Side-chain swaps in a minibinder against a Chloroflexota NTP pyrophosphohydrolase

The target was an NTP pyrophosphohydrolase from Chloroflexota.

Target sequence: MDINQNKKIIASGGVIYRKNNGGEIIICHRTKTNLYALPKGKSENGENLENTALREVLEETGLQCKIIKSIGTIEYLVPQEGKYLPKEVTFFLMEIIGGNLENHDHEFDTVQWIEIQYAKSILTFESESDIVSRIIESESIT

Starting binder sequence: MTELERKEQILFAAMRYMMRNLGIDLNTAEGRAEYMSGLKELAEALGMSEEEMNEALEEFFADR

All structures and effects came from comparing computer-predicted interfaces, and none was measured.

The first mutant was p.Met19Glu/p.Arg64Glu. Binder Met19, in helix 1, rested on target Phe125, and the C-terminal Arg64 formed salt bridges with target Glu60 and Glu107. The mutant ranked about level with the start, which remained the baseline. Glu19 still met the ring and Glu64 paired with target Lys42, so one charge pairing may have replaced the others.

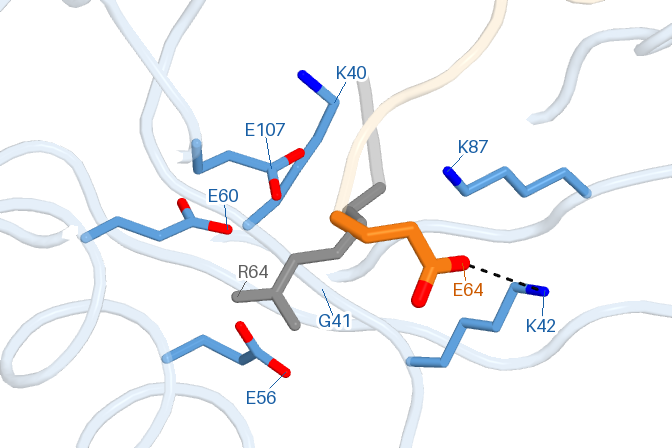
The p.Arg64Glu swap, with the old side chain gray, the new one orange, and target residues including Lys42, Glu60 and Glu107 blue. These views use one predicted model apiece and draw its polar contacts as dashes; the text follows the consensus of the predictions, so the two can differ.

In the binder's tail, p.Ala62Glu/p.Asp63Gln replaced an alanine that grazed target Arg30 and an aspartate bridged to target Lys40 and Lys87. Predicted affinity was essentially unchanged, and the baseline stayed. Glu62 only brushed target Glu107 and Gln63 had no stable partner, suggesting that the aspartate's bridges added little.

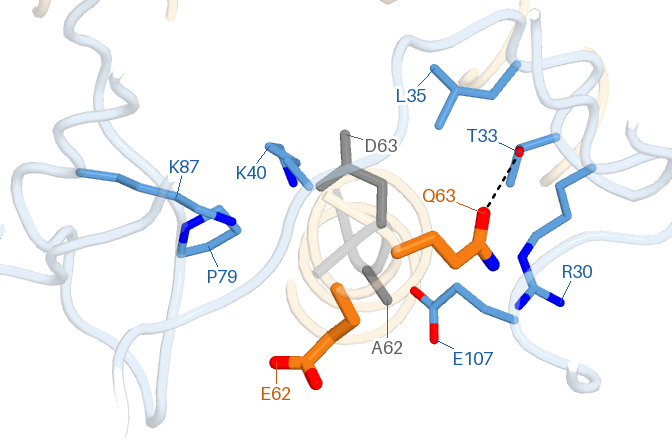
The p.Ala62Glu/p.Asp63Gln swaps with target Arg30, Lys40, Lys87 and Glu107.

Mutant p.Arg20Glu/p.Gly23Asn changed a loop glycine with no lasting target contact and a helix 1 arginine that hydrogen-bonded to target Ser129 and the backbone of Lys120, Ser121 and Leu123. It ranked far lower and could not be placed reliably. Glutamate cannot donate hydrogen bonds to backbone carbonyls, a plausible cause, although losing glycine may also have strained the loop.

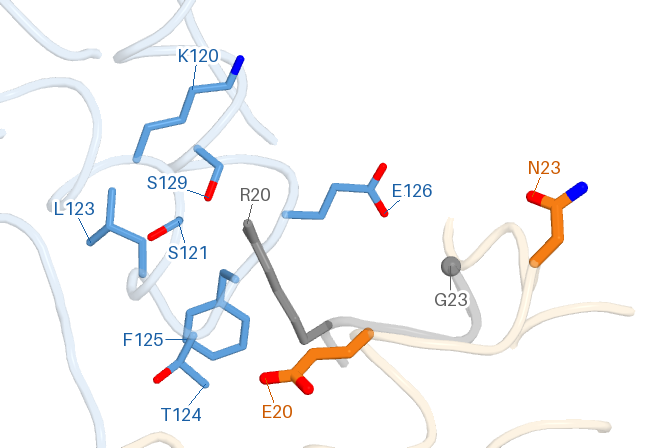
The p.Arg20Glu/p.Gly23Asn swaps with target Lys120, Ser121, Leu123 and Ser129.

The swaps p.Asp63Asn/p.Arg64Gln neutralized the tail side chains that paired with target Lys40 and Lys87, and with Glu60 and Glu107, respectively. Predicted affinity rose, making this the baseline. Asn63 hydrogen-bonded to target Arg30 and Glu107 and lay against Phe108. Gln64 touched target Leu35, Tyr76 and Phe125, its backbone bonding to Tyr76 and Lys87. The reseated tail apparently outweighed a lost bond from binder Glu58 to target Glu81.

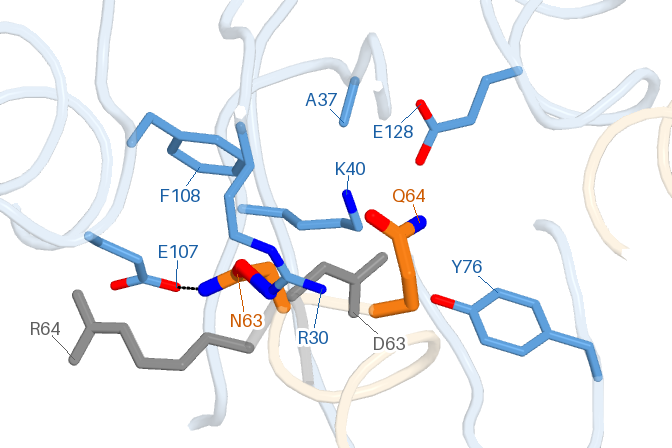
The p.Asp63Asn/p.Arg64Gln swaps, with the old binder overlaid on the new pose, and target Arg30, Tyr76, Glu107 and Phe108.

In p.Gln9Trp/p.Phe61Ile, the helix 1 glutamine had bonded to the backbone of target Lys32, and the helix 3 phenylalanine had packed against target Pro79 and Phe125. The pair was computed to be strongly unfavorable, and no dependable pose emerged. Either the bulk of tryptophan or the loss of the phenyl ring could have been responsible.

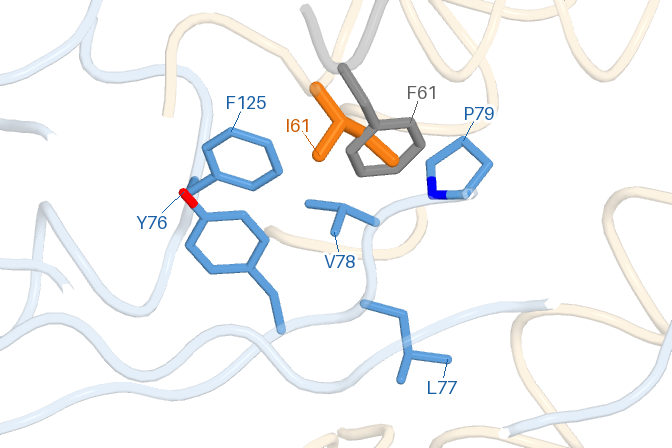
The p.Phe61Ile swap with target Val78, Pro79 and Phe125.

Mutant p.Leu57Lys/p.Phe61Asn altered the same phenylalanine and a helix 3 leucine that skimmed target Pro79 and Tyr84. Predicted affinity fell steeply, and the binding mode was uncertain. Polar side chains probably suited this nonpolar patch poorly, and the shared loss of binder Phe61 in this mutant and the previous one pointed to that ring.

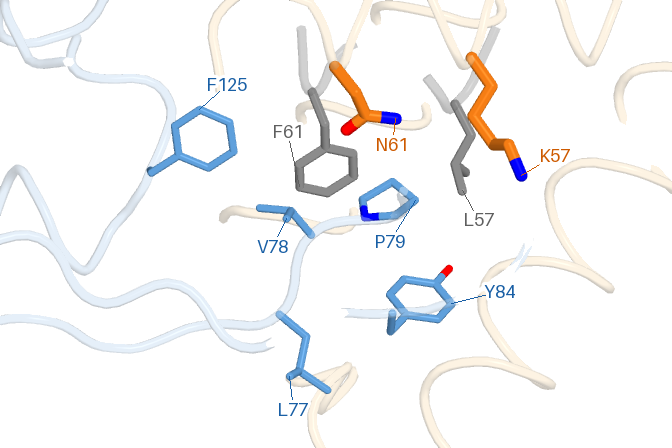
The p.Leu57Lys/p.Phe61Asn swaps with target Pro79, Tyr84 and Phe125.

Within helix 1, p.Phe12Tyr/p.Arg20Lys changed a ring lying on target Lys32 and Thr33, and the arginine bonded to target Lys120, Ser121, Leu123 and Ser129. The mutant ranked higher and became the baseline. Tyr12 kept the ring's contacts, while Lys20 bonded to target Leu123 and Ser129 and added a salt bridge to Glu126. Binder Asn27 and Glu58 also gained bonds to the target backbone at Leu77 and Glu81, so the benefit may have been distributed.

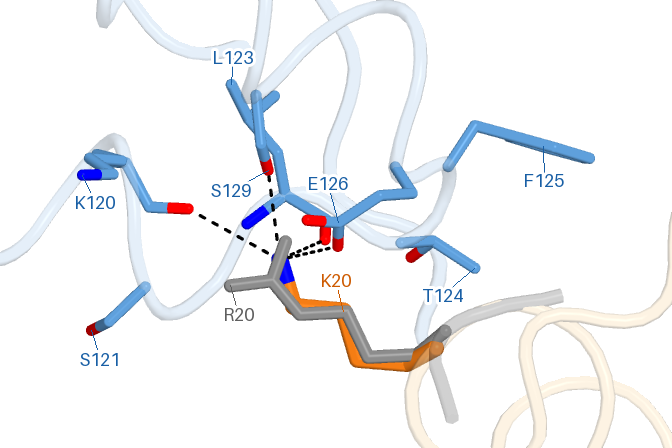
The p.Arg20Lys swap with target Leu123, Glu126 and Ser129.

Next, p.Arg16Met/p.Glu59Phe replaced a helix 1 arginine, which bonded to the backbone of target Thr33 and touched Asn34, and a helix 3 glutamate, which paired with target Arg30 and touched Lys32. This was computed to be unfavorable. Met16 lay on target Thr124, and Phe59 on target Arg30, Lys32 and Thr33. The added packing presumably did not repay the lost polar interactions along this basic stretch.

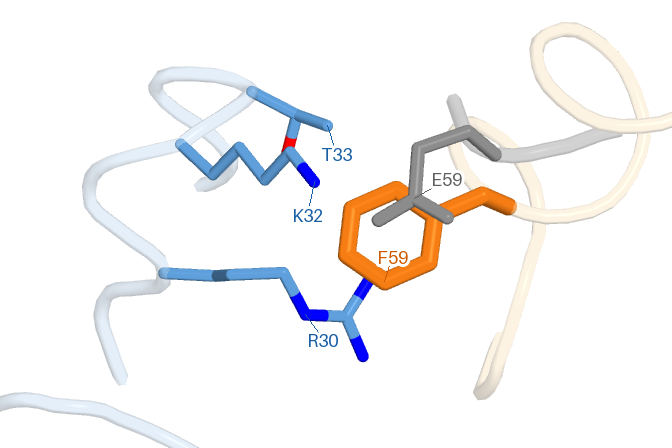
The p.Glu59Phe swap with target Arg30, Lys32 and Thr33.

Mutant p.Met19Ile/p.Ala45Lys exchanged the methionine on target Phe125 and a helix 2 alanine without a regular target partner. Predicted affinity rose, and both swaps were carried forward. Ile19 stayed on the ring, and Lys45 made no stable target contact. Binder Arg16, Lys20 and Asn27 gained packing on target Leu35, Thr124 and Tyr76, respectively, though the bridge to target Glu126 disappeared. The stiffer isoleucine may have settled helix 1, but its effect was not isolated.

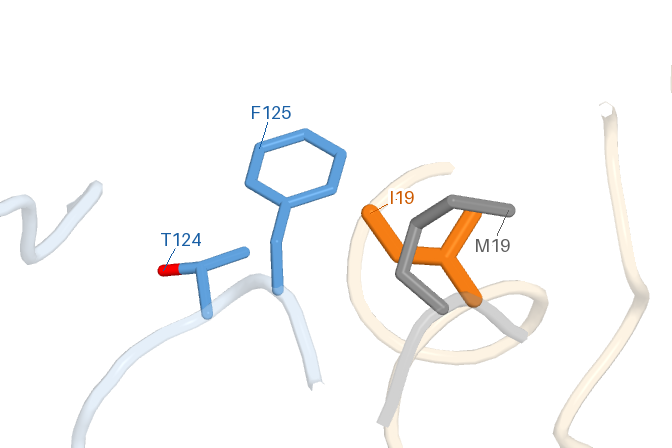
The p.Met19Ile swap with target Thr124 and Phe125.

In p.Arg32His/p.Glu59Gln, the helix 2 arginine had stretched across target Ile3, Leu77 and Tyr84, and the glutamate had paired with target Arg30. The mutant ranked much lower. His32 touched target Met1, Leu77 and Tyr84, while Gln59 hydrogen-bonded to target Arg30 and Lys32 without a salt bridge. Shorter reach at one site and lost charge at the other were both plausible costs.

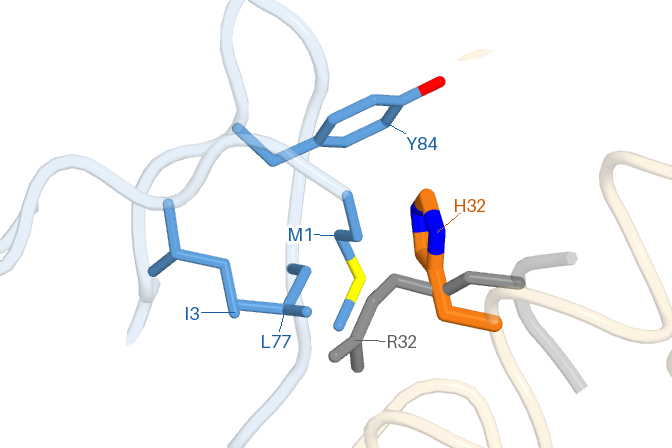
The p.Arg32His swap with target Met1, Ile3, Leu77 and Tyr84.

The swaps p.Glu52Gln/p.Gln64Arg involved a helix 3 glutamate with no persistent target contact and the terminal glutamine, held by target Tyr76, Lys87 and Phe125. Predicted affinity hardly moved, and the baseline was retained. Arg64 added packing on target Tyr76 and Val78 and a bond to Ser127, perhaps offset by binder Asn63 losing its bond to the backbone of target Glu107.

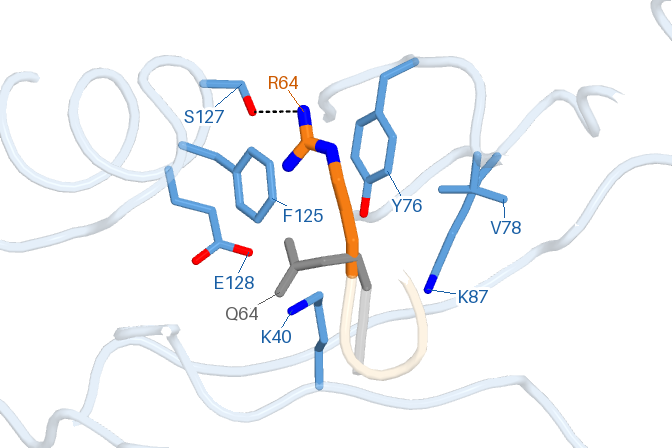
The p.Gln64Arg swap with target Tyr76, Val78, Phe125 and Ser127.

Mutant p.Leu26Phe/p.Phe60Tyr enlarged a loop leucine that just reached target Leu77 and a helix 3 ring resting on target Thr33 and Leu35. It was computed to be highly unfavorable. Phe26 met target Pro79 and Tyr84, but Tyr60 lost target Leu35, as did binder Arg16, whose hydrogen bonds shifted. The extra bulk or hydroxyl may have displaced neighboring side chains.

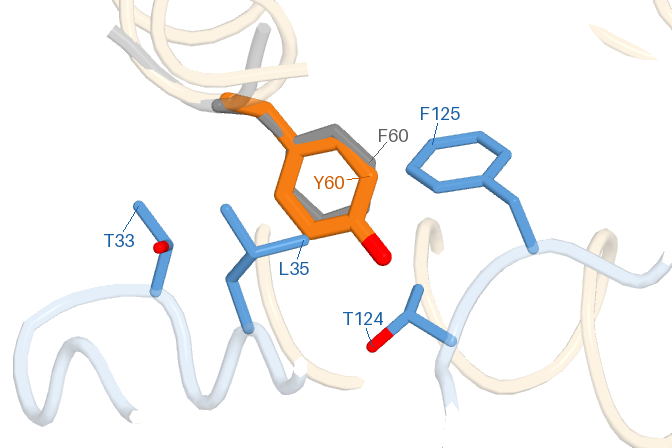
The p.Phe60Tyr swap with target Thr33 and Leu35.

With p.Lys20Arg/p.Leu57Glu, the old lysine had bonded to the backbone of target Ser121 and Leu123 and touched Thr124, and the leucine had covered target Pro79. Predicted affinity fell sharply. Arg20 bonded to target Lys120, Ser121 and Ser129, and Glu57 lay on target Pro79 and bonded to Tyr84. Placing a charge against proline was probably costly, and the arginine may have contributed.

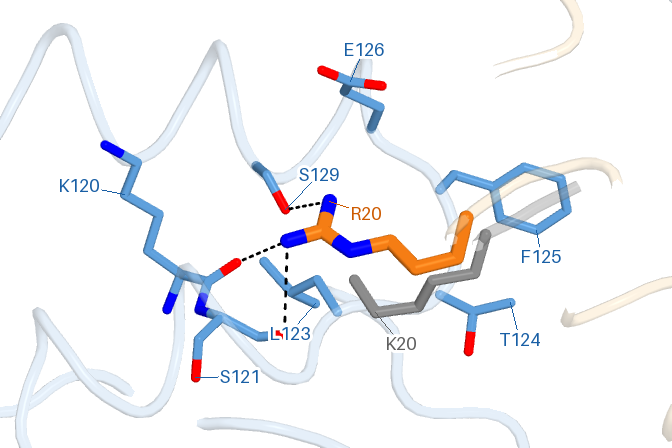
The p.Lys20Arg swap with target Lys120, Ser121, Leu123 and Ser129.

The triple mutant p.Arg32Gln/p.Glu58Val/p.Phe61Met changed the arginine on target Ile3, Leu77 and Tyr84, a helix 3 glutamate engaging target Gln80 and the Glu81 backbone, and the ring on target Pro79 and Phe125. It ranked far lower. Gln32 retained only target Leu77, Val58 disengaged, and Met61 touched target Val78, Pro79 and Phe125. Losses of reach, a hydrogen bond and an aromatic face may have added up.

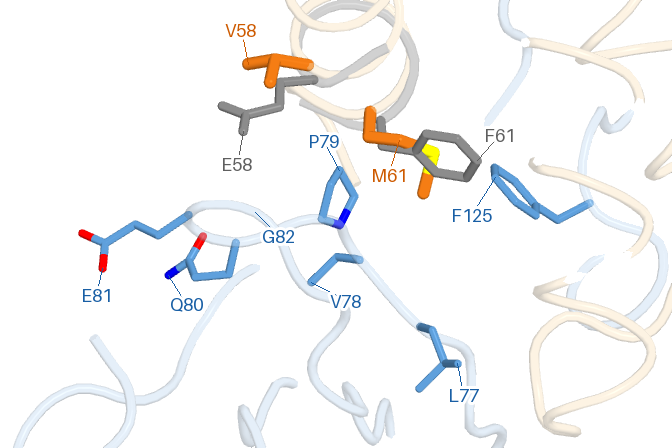
The p.Glu58Val/p.Phe61Met swaps with target Pro79, Gln80, Glu81 and Phe125.

Mutant p.Arg32Ala/p.Glu59Gln shortened that same arginine and neutralized the glutamate paired with target Arg30. A large fall in predicted affinity followed. Ala32 contacted only target Tyr84, and Gln59 held target Arg30 only through its own backbone. The shared glutamine could explain both this result and that of the His32 mutant, but so could the missing arginine.

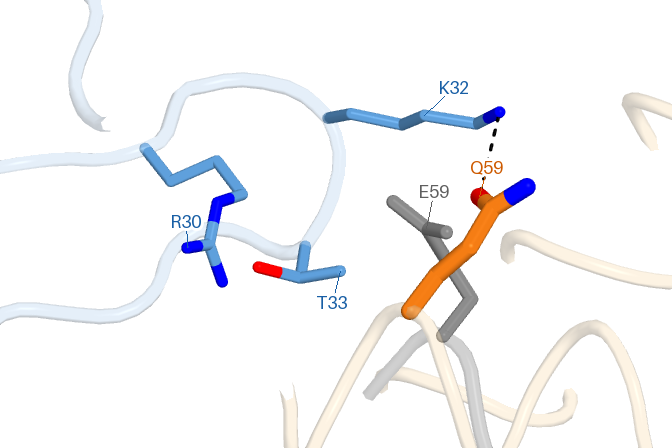
The p.Glu59Gln swap with target Arg30, Lys32 and Thr33.

In helix 1, p.Ile19Leu/p.Lys20Arg replaced the isoleucine on target Phe125 and the lysine at target Ser121, Leu123 and Thr124. The pair was computed to be unfavorable. Leu19 kept the ring contact, while Arg20 turned to target Lys120, Ser121 and Ser129. Binder Glu59 lost its bridge to target Arg30, and binder Arg16 and Phe60 left target Leu35, suggesting a shift across the interface.

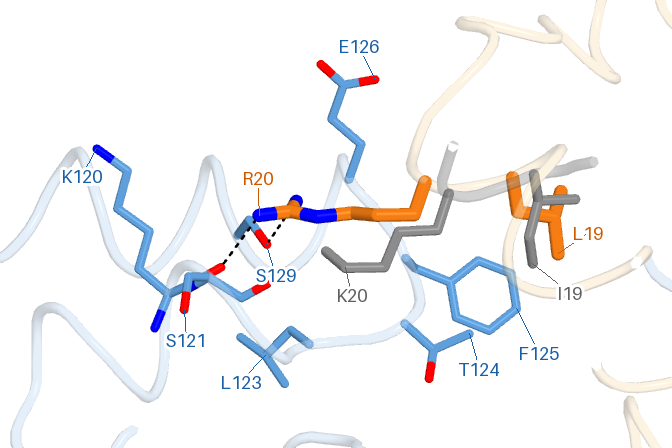
The p.Ile19Leu/p.Lys20Arg swaps with target Lys120, Ser121, Phe125 and Ser129.

Mutant p.Tyr35Phe/p.Glu58Asp/p.Gln64Arg changed a helix 2 tyrosine without stable target contacts, the glutamate at target Gln80 and Glu81, and the glutamine at target Tyr76, Lys87 and Phe125. It ranked higher and was adopted as the baseline. Phe35 remained unengaged, and Asp58 kept the bond to target Glu81. Arg64 packed on target Tyr76, Val78 and Phe125 and bonded to Ser127, now also reaching Lys40 through its backbone and forming a salt bridge with Glu128. That bridge may have helped, but the same swap had brought no gain alongside p.Glu52Gln, so the accompanying swaps probably mattered.

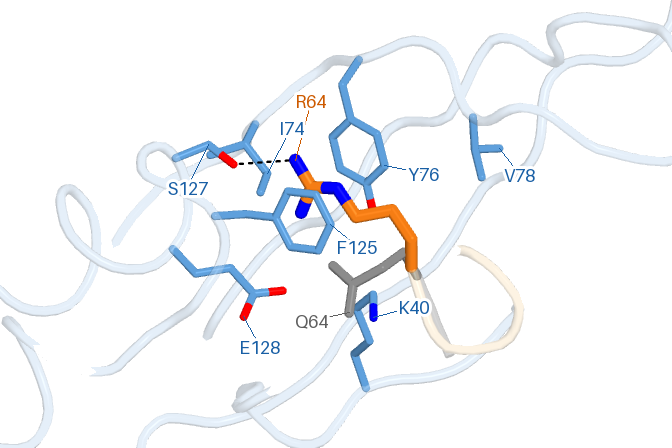
The p.Gln64Arg swap with target Lys40, Tyr76, Phe125, Ser127 and Glu128.

The swaps p.Lys20Arg/p.Leu57Ile replaced the lysine at target Ser121, Leu123 and Thr124 and the leucine now spanning target Met1 and Pro79. Predicted affinity fell. Arg20 again bonded to target Lys120, Ser121 and Ser129, and Ile57 kept only target Pro79. Every return to Arg20 had ranked lower, implying a preference for lysine, although another swap always accompanied it.

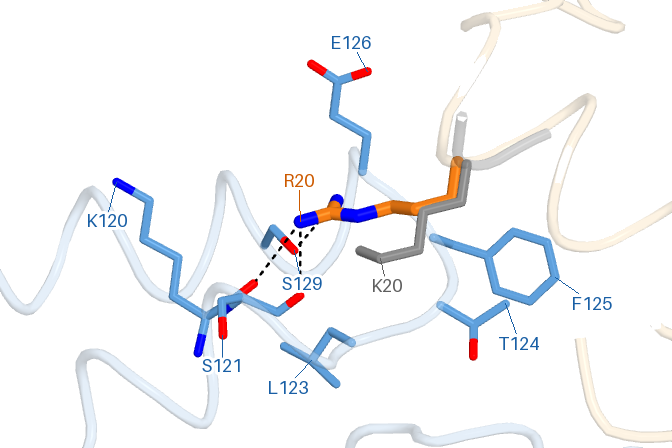
The p.Lys20Arg swap with target Ser121, Leu123, Thr124 and Ser129.

The best design carried p.Phe12Tyr/p.Met19Ile/p.Arg20Lys/p.Tyr35Phe/p.Ala45Lys/p.Glu58Asp/p.Asp63Asn, with position 64 restored to arginine. It ranked far higher than the start and had a confidently predicted interface.

Final binder sequence: MTELERKEQILYAAMRYMIKNLGIDLNTAEGRAEFMSGLKELAEKLGMSEEEMNEALDEFFANR

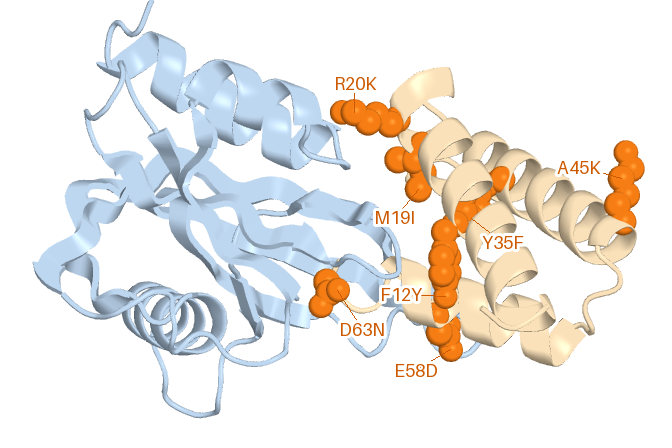
The final complex, with the target pale blue, the binder pale orange, and side chains differing from the start as orange spheres.

Because swaps were never made singly, the preferences at each position remained inferences. In binder helix 1, the predictions favored hydrogen-bond donors facing the target backbone: Gln9 and Arg16 at target Lys32 and Thr33, and Lys20 at target Ser121 and Leu123. An aromatic residue at 12 and isoleucine at 19 accompanied them, although 19 also tolerated glutamate. Packing was best served by binder Phe61 on target Val78, Pro79 and Phe125, Leu57 on target Met1 and Pro79, Phe60 on target Leu35, and the long Arg32 on target Leu77 and Tyr84.

The predictions also favored an acidic binder residue 59 beside target Arg30 and Lys32, a polar residue 58 at the backbone of target Glu81, and a tail with Asn63 at target Arg30 and Glu107, followed by arginine or glutamine near target Tyr76 and Phe125. They disfavored mutants that replaced binder Phe61 or Arg32, charged position 57, neutralized position 59, enlarged positions 26 and 60 together, or put glutamate at 20.